Mutating a minibinder against the protein component of ribonuclease P

The target is the protein component of ribonuclease P from Gammaproteobacteria, part of the enzyme that trims the 5′ ends of precursor tRNAs. Its site spans helices, strands and loops, and combines aromatic and aliphatic side chains with many lysines and arginines.

Target sequence: MCQSSFSKRKRLITPSQYSRVFGEPVKFYQPGFMVLCRKNTENTPRLGLAISKKKLRLAVDRNRIKRLARESFRTQLHGNSVDIVLLARNPIINMDNTQILKQLNWLWRKINQQEW

Starting binder, 92 residues: NNSYEYFTVLEHHPVELEGEDEDEDEDDAALIFLYIRSKDGERYLGMIDKRANTLKARDENGRVYTMTLPPEPERFSIDNVLRQLYEFLRRQ

Modelled complex:
Amino acid sequence: MCQSSFSKRKRLITPSQYSRVFGEPVKFYQPGFMVLCRKNTENTPRLGLAISKKKLRLAVDRNRIKRLARESFRTQLHGNSVDIVLLARNPIINMDNTQILKQLNWLWRKINQQEW
Amino acid sequence: NNSYEYFTVLEHHPVELEGEDEDEDEDDAALIFLYIRSKDGERYLGMIDKRANTLKARDENGRVYTMTLPPEPERFSIDNVLRQLYEFLRRQ
């Protein structure tokens, strides 16, 4: 119960949740990512992912990006009431884990610095 | 018709929602983010929501335009959606 509830509570899972962020986002960029962010009323950060299957055709590659994004999000985002849609941009396919994590951690730091 | 001559798709990002079939074309996703550029160089972030039957487009100034898509399946092709967006924006 507890563990499952935390996982779902920390994710964007419905189209309306994504649409709400799209409507009034604060945006941050890195070469491999774009994030769209909007204040929520849930007392927790929430993450949604948009990853192209055409650019990342192997499931292992998509799962690598998802894992790096979710783990860094979990360790870096606390207490903020913000919804985040993370889009993996085309250059990501040529990046290793170190490059990806550096960009993700930069994005999380910018989000933590933003007034929500 | 030449409507999509006015837009270039720079990026296409389907959202993988729970329960969706992963083996289909990215255009079959229920929710798709688009990054597009007009011939005039203006960029838009778009979002196609097939369940709500809408396209939302956000310009560089942060204005969001929402249009309803026709219910017919062939009206949801990316090319047709962009043609409709062009006609819609001309009227704004």

Every structure here is predicted, and each binding outcome is inferred from those models without any measurement.

At the start, binder His13, on strand 1, rests against target Ala50 and Leu87. Binder Val15, Leu31 and Phe33 gather around target Tyr18, and Phe33 also meets target Phe22. Each candidate is made from the template, the best design so far. Mutated residues always belong to the binder, and the residues they contact to the target.

Leu45 to Val, on strand 3, is predicted to be beneficial. Leucine lies against target Phe22 and Leu36, valine against Phe22 and Gly23. The binder repositions, bringing its His13 and Val15 onto Phe22 and switching its Glu11 salt bridge from target Arg89 to Lys27. The shorter side chain may let the sheet settle around the aromatic ring. This candidate becomes the template.

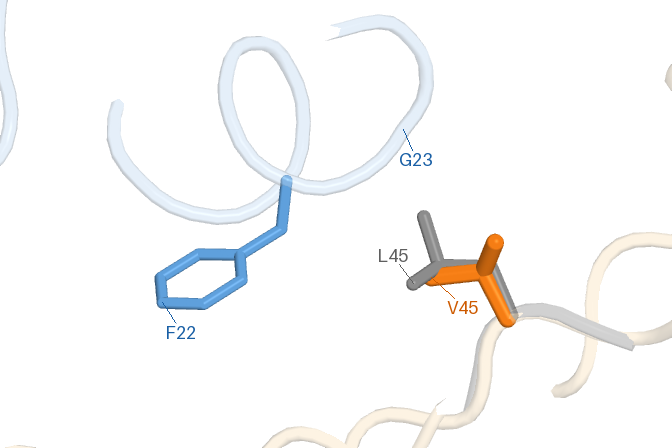
Leu45 to Val beside target Phe22 and Gly23, with the old binder laid onto the new pose (old side chain gray, new orange, target blue). Each close-up shows one of several predicted models, with close polar atoms joined by dashes; the description keeps to bonds found in a majority of the models.

Met47 to Tyr, also on strand 3, is predicted to be strongly deleterious. Contact moves from target Pro15 to Ser19, and binder Glu18 trades its salt bridge with target Arg11 for one with Lys8. A rigid ring may fit this helix less well than flexible methionine.

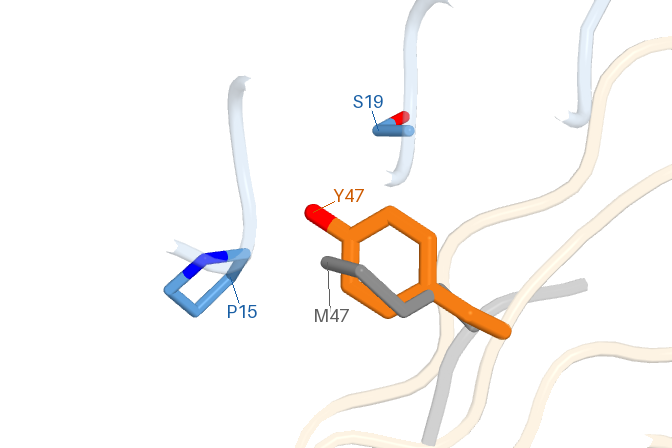
Met47 to Tyr, with target Pro15 and Ser19.

Together, Glu11 to Asp, Glu22 to Lys, Glu26 to Gln and Phe33 to Met are predicted to be strongly deleterious. The shorter Asp11 loses the salt bridge to target Lys27, and Met33, on strand 2, keeps Ser19 and Phe22 but gives up Tyr18. Either loss could outweigh the new backbone hydrogen bond from Gln26 to target Lys53.

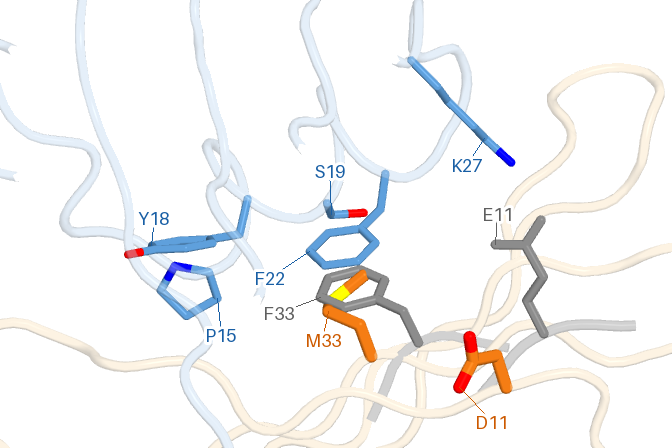
Phe33 to Met and Glu11 to Asp, with target Tyr18, Phe22 and Lys27.

For Met47 to Leu, the prediction is strongly deleterious. The side chain leaves target Pro15 for Phe22 as the binder shifts, and binder Glu18 loses its salt bridge to target Arg11. Leucine is still hydrophobic, so its branched shape may be the difficulty in this template.

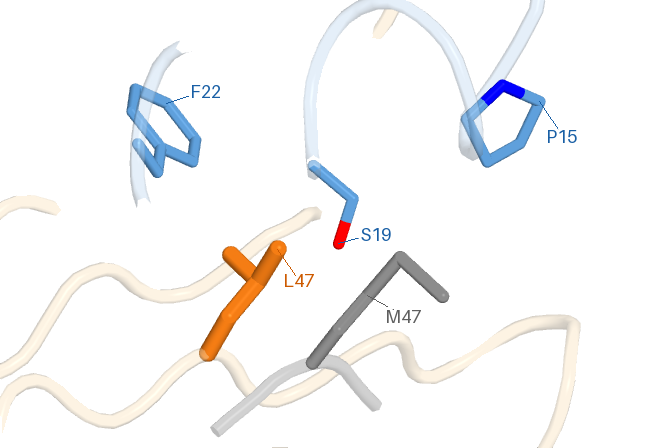
Met47 to Leu, with target Pro15, Ser19 and Phe22.

A candidate with His13 to Phe, Tyr35 to Gln and Asp79 to Arg is predicted to be strongly deleterious. Phe13 keeps target Leu87 and exchanges Phe22 for Met34. Tyr35, on strand 2, both leans on target Phe22 and hydrogen bonds to its backbone; glutamine does neither, which may be costly. Helical position 79 has no lasting contact either way.

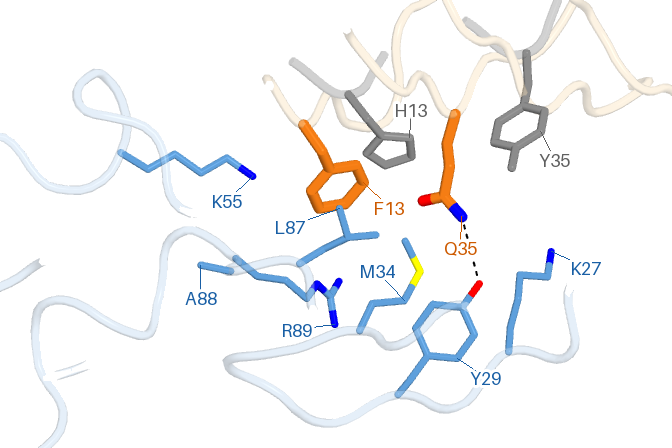
His13 to Phe and Tyr35 to Gln, with target Tyr29, Met34 and Leu87.

Combining Glu24 to Val, Asp27 to Glu and Phe33 to Tyr is predicted to be strongly deleterious. The binder cannot be placed reliably, so there are no new contacts to read. The two loop positions contribute little in the template, whereas Phe33 covers target Tyr18, Ser19 and Phe22, where an added hydroxyl might be hard to bury.

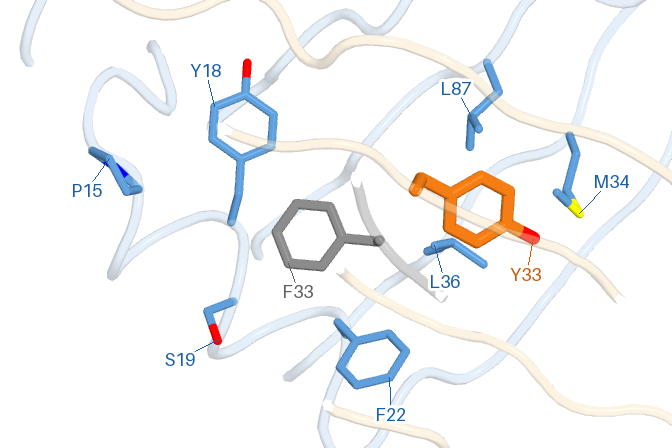
Phe33 to Tyr, with target Tyr18, Ser19 and Phe22.

His13 to Met, Leu17 to Trp, Glu26 to Tyr and Asp49 to Ser are jointly predicted to be strongly deleterious. The modelled complex is again uncertain. In the template, His13 meets target Phe22 and Leu87, and loop residue Leu17 fits against Pro15 and Tyr18, perhaps too snugly to admit tryptophan.

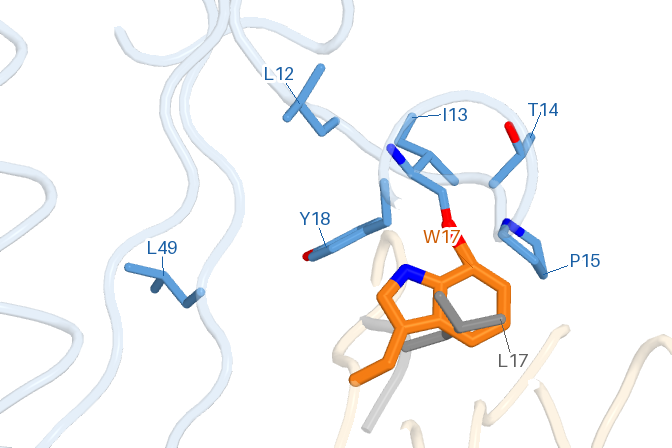
Leu17 to Trp, with target Pro15 and Tyr18.

Pro14 to Glu, Leu17 to Gly, Glu18 to Leu and Gly46 to Leu are predicted to be beneficial as a set. Position 18 gives up salt bridges with target Arg11 and Arg70, and its leucine takes over from Leu17 against Pro15 and Tyr18. Glu14, on strand 1, pairs with target Lys54, while Leu46 makes no stable contact. Flexible glycine may help the loop rearrange, though no mutation is isolated. All four enter the template.

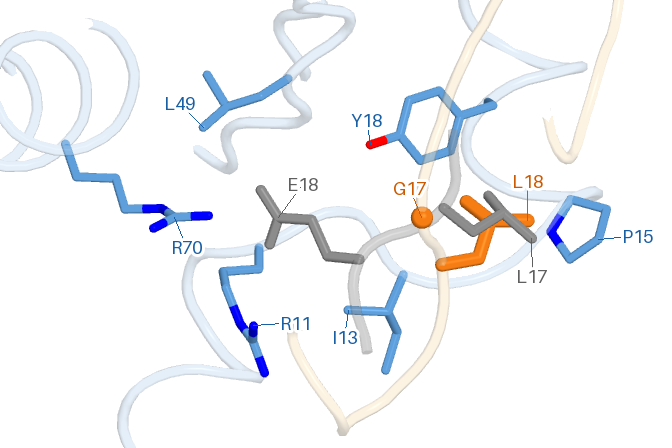
Glu18 to Leu and Leu17 to Gly, with target Arg11, Pro15, Tyr18 and Arg70.

With His13 to Phe, Gly19 to Asp and Met47 to Leu, the predicted effect is strongly deleterious. Position 13 loses target Phe22 and position 47 loses Pro15. Asp19 gains a salt bridge to target Arg11 but drops the backbone hydrogen bond to Ile13, which may depend on a loop shape that glycine adopts easily.

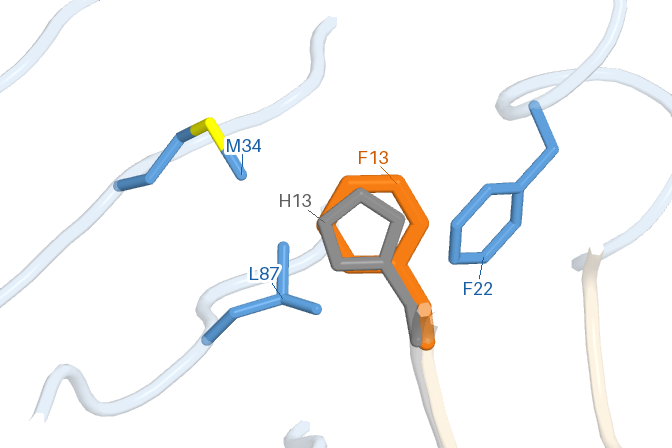
His13 to Phe, with target Phe22, Met34 and Leu87.

Glu24 to Lys, Asp27 to Trp, Leu31 to Phe and Arg58 to Gln are predicted to be strongly deleterious. Phe31, on strand 2, retains target Pro15 but not Tyr18. On strand 4, Arg58 forms a salt bridge with the target's Glu24 and a hydrogen bond to the Gly23 backbone; the shorter, uncharged glutamine only grazes Gly23.

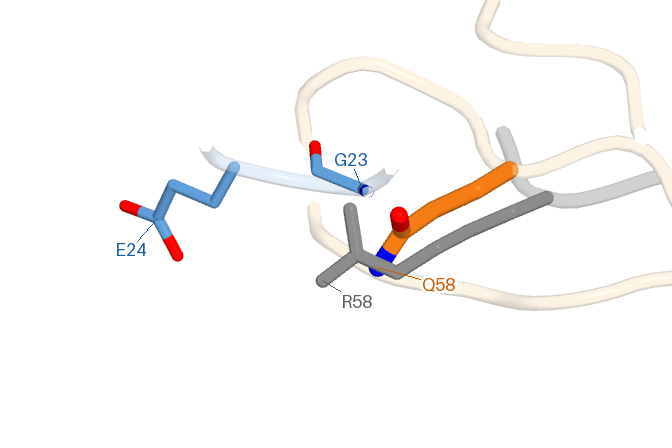
Arg58 to Gln, with target Gly23 and Glu24.

The prediction for His13 to Met, Glu14 to Arg, Leu31 to Asn and Phe33 to Ile is strongly deleterious. No dependable binding arrangement emerges. Plausibly, arginine repels target Lys54, the partner of Glu14, while polar asparagine and smaller isoleucine thin the hydrophobic cover over target Tyr18.

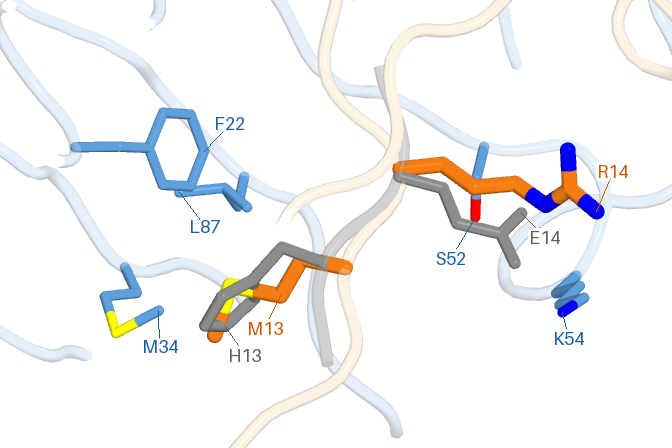
His13 to Met and Glu14 to Arg, laid onto the template's pose, with target Phe22, Lys54 and Leu87.

Val15 to Arg, Glu20 to Asp and Glu22 to Arg together are predicted to be strongly deleterious. Arg15, on strand 1, keeps target Tyr18 and adds a hydrogen bond to the Ile13 backbone, but the loop loses its salt bridges to Lys8 and Arg70. Extra positive charge probably suits this basic surface poorly.

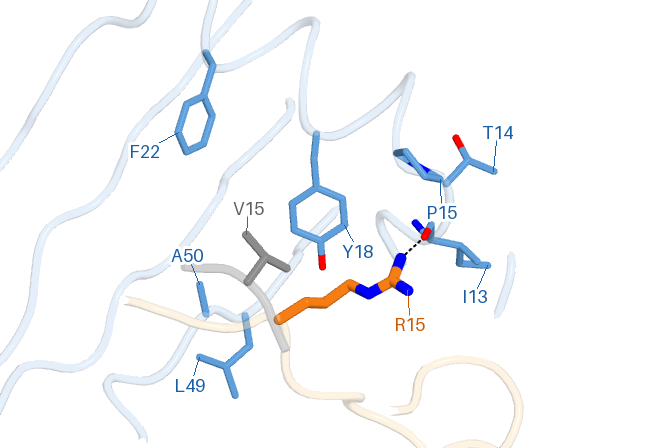
Val15 to Arg, with target Ile13 and Tyr18.

A candidate carrying Glu20 to Asp, Glu24 to Asp, Glu26 to Arg and Tyr35 to Phe is predicted to be strongly deleterious. Asp20 no longer reaches target Lys8, and Phe35, lacking the hydroxyl, stays against Phe22 without bonding to its backbone. Loop salt bridges to target Arg62 and Arg70 also disappear. Even conservative mutations can remove specific interactions.

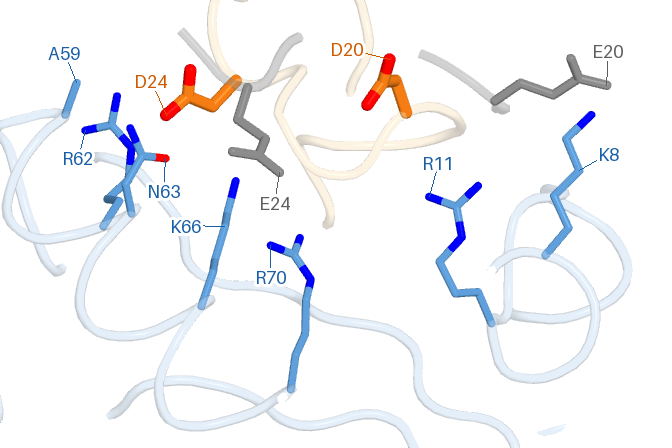
Glu20 to Asp and Glu24 to Asp, with target Lys8, Arg11, Arg62 and Arg70.

Combining His12 to Glu, His13 to Phe and Met47 to Leu is predicted to be beneficial. Where His12 only brushes target Lys54, Glu12 makes a salt bridge and a backbone hydrogen bond with Lys53. The binder shifts, and its Glu14 and Glu16 pair backbone to backbone with target Ile51 and Leu49, as adjacent strands do. Phe13 leaves target Phe22 to nest among Met34, Ala50 to Ser52 and Leu87 to Arg89, while Leu47 meets Ser19 and Phe22.

The same Phe13 and Leu47 fare badly alongside Asp19, so the difference lies in gaining Glu12, keeping Gly19, or both. All three mutations join the template.

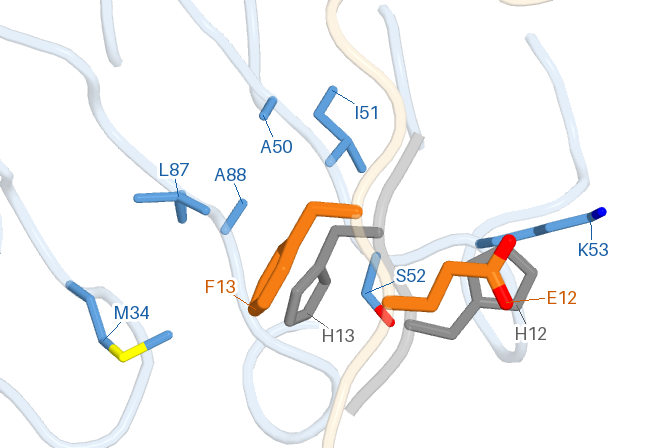
His13 to Phe and His12 to Glu, with the old binder laid onto the new pose, near target Met34, Ala50, Lys53 and Leu87.

Glu12 to Val, Glu20 to Leu and Lys56 to Glu are predicted to be strongly deleterious. Val12 loses both bonds to target Lys53, consistent with an anchoring role for glutamate. Leu20 leaves target Lys8, and Glu56, on strand 4, hydrogen bonds to Ser19 but no longer lies against Phe22.

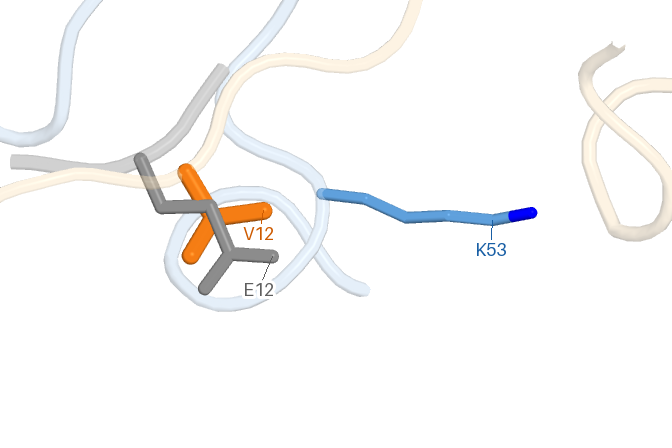
Glu12 to Val, with target Lys53.

For Glu11 to Met, Phe13 to Leu, Leu46 to Phe and Asp49 to Leu, the prediction is strongly deleterious. The binder's placement becomes unreliable. Methionine cannot replace the salt bridge to target Arg89, and leucine may underfill the space around Ala50 and Leu87; positions 46 and 49 make only glancing contacts in the template.

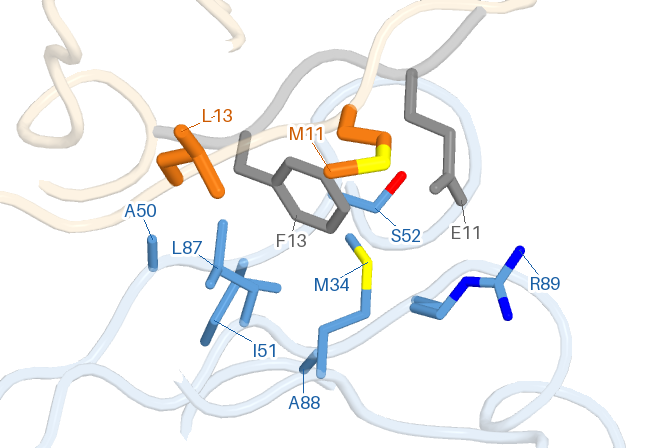
Phe13 to Leu and Glu11 to Met, laid onto the template's pose, with target Ala50, Leu87 and Arg89.

Glu14 to Pro, Glu16 to Leu and Arg58 to Val are predicted to be deleterious. Proline has no backbone amide hydrogen to donate, and the bond to target Ile51 disappears. Leu16 loses the backbone pairing with target Leu49 and the salt bridge to Lys66. Val58 still touches Phe22 and Pro25, but without arginine's hydrogen bond to the Phe22 backbone.

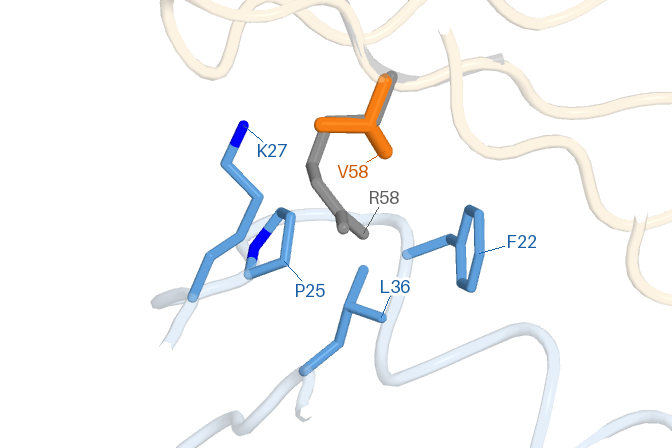
Arg58 to Val, with the old binder laid onto the new pose, near target Phe22, Pro25 and Lys27.

As a group, Phe13 to Ile, Glu14 to Met, Phe33 to Leu and Lys56 to Ala are predicted to be strongly deleterious. The model offers no trustworthy complex to explain this. Possible causes include removing both rings that meet target Leu87 and the charge that pairs Glu14 with Lys53.

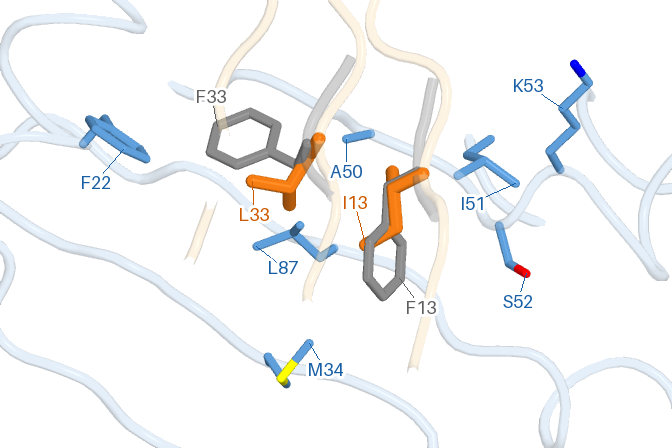
Phe13 to Ile and Phe33 to Leu, laid onto the template's pose, with target Phe22, Met34 and Leu87.

Phe13 to Leu, Phe33 to Leu and Arg58 to Ala are predicted to be strongly deleterious. Leu13 loses target Met34, Ala88 and Arg89; Leu33 gains Ala50 but loses Tyr18, Leu36 and Val85; and Ala58 drops the hydrogen bond to Phe22. Side-chain size and shape seem to matter here as well as hydrophobicity.

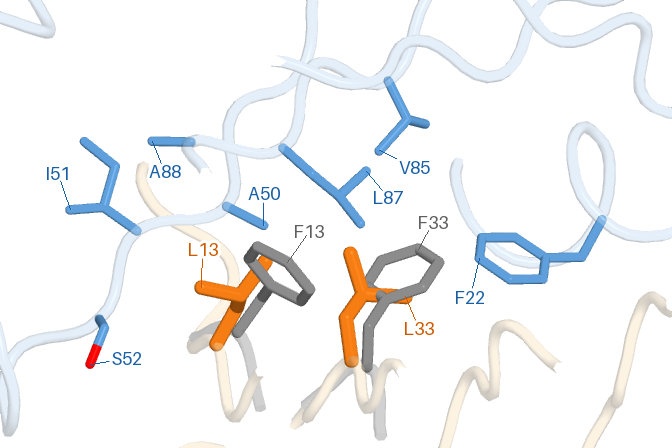
Phe13 to Leu and Phe33 to Leu, with target Phe22, Ala50, Val85 and Leu87.

The best design carries His12 to Glu, His13 to Phe, Pro14 to Glu, Leu17 to Gly, Glu18 to Leu, Leu45 to Val, Gly46 to Leu and Met47 to Leu. Relative to the start, they are predicted to be strongly beneficial, and the interface is modelled with confidence.

Final sequence: NNSYEYFTVLEEFEVEGLGEDEDEDEDDAALIFLYIRSKDGERYVLLIDKRANTLKARDENGRVYTMTLPPEPERFSIDNVLRQLYEFLRRQ

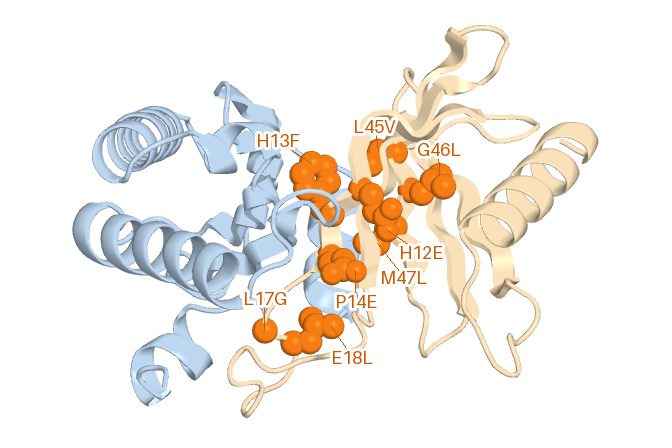
The whole final complex, with the target pale blue, the binder pale orange and side chains that differ from the start as orange spheres.

The predictions favor a binder whose first strand and adjoining loop pair with the target backbone at Leu49, Ile51 and Lys53, with glutamates at binder positions 11, 12, 14 and 16 meeting target Arg89, Lys53 and Lys66. In that arrangement, they favor phenylalanine at 13 against target Met34, Ala50 and Leu87, and at 33 against Tyr18, Phe22 and Leu36. Aliphatic side chains at binder 15, 18 and 31 cover the target's Pro15 and Tyr18 patch, and glycines at 17 and 19 supply backbone hydrogen bonds. Binder Val45, Leu47, Lys56 and Arg58 surround target Phe22.

The predictions argue against smaller replacements for either phenylalanine, tyrosine at 47, proline in the paired strand, shortening Arg58 and adding positive charge to the acidic loop. Most of these preferences come from grouped mutations, so they are tentative, and binder Phe13 and Leu47 are favored only in the candidate that also brings Glu12.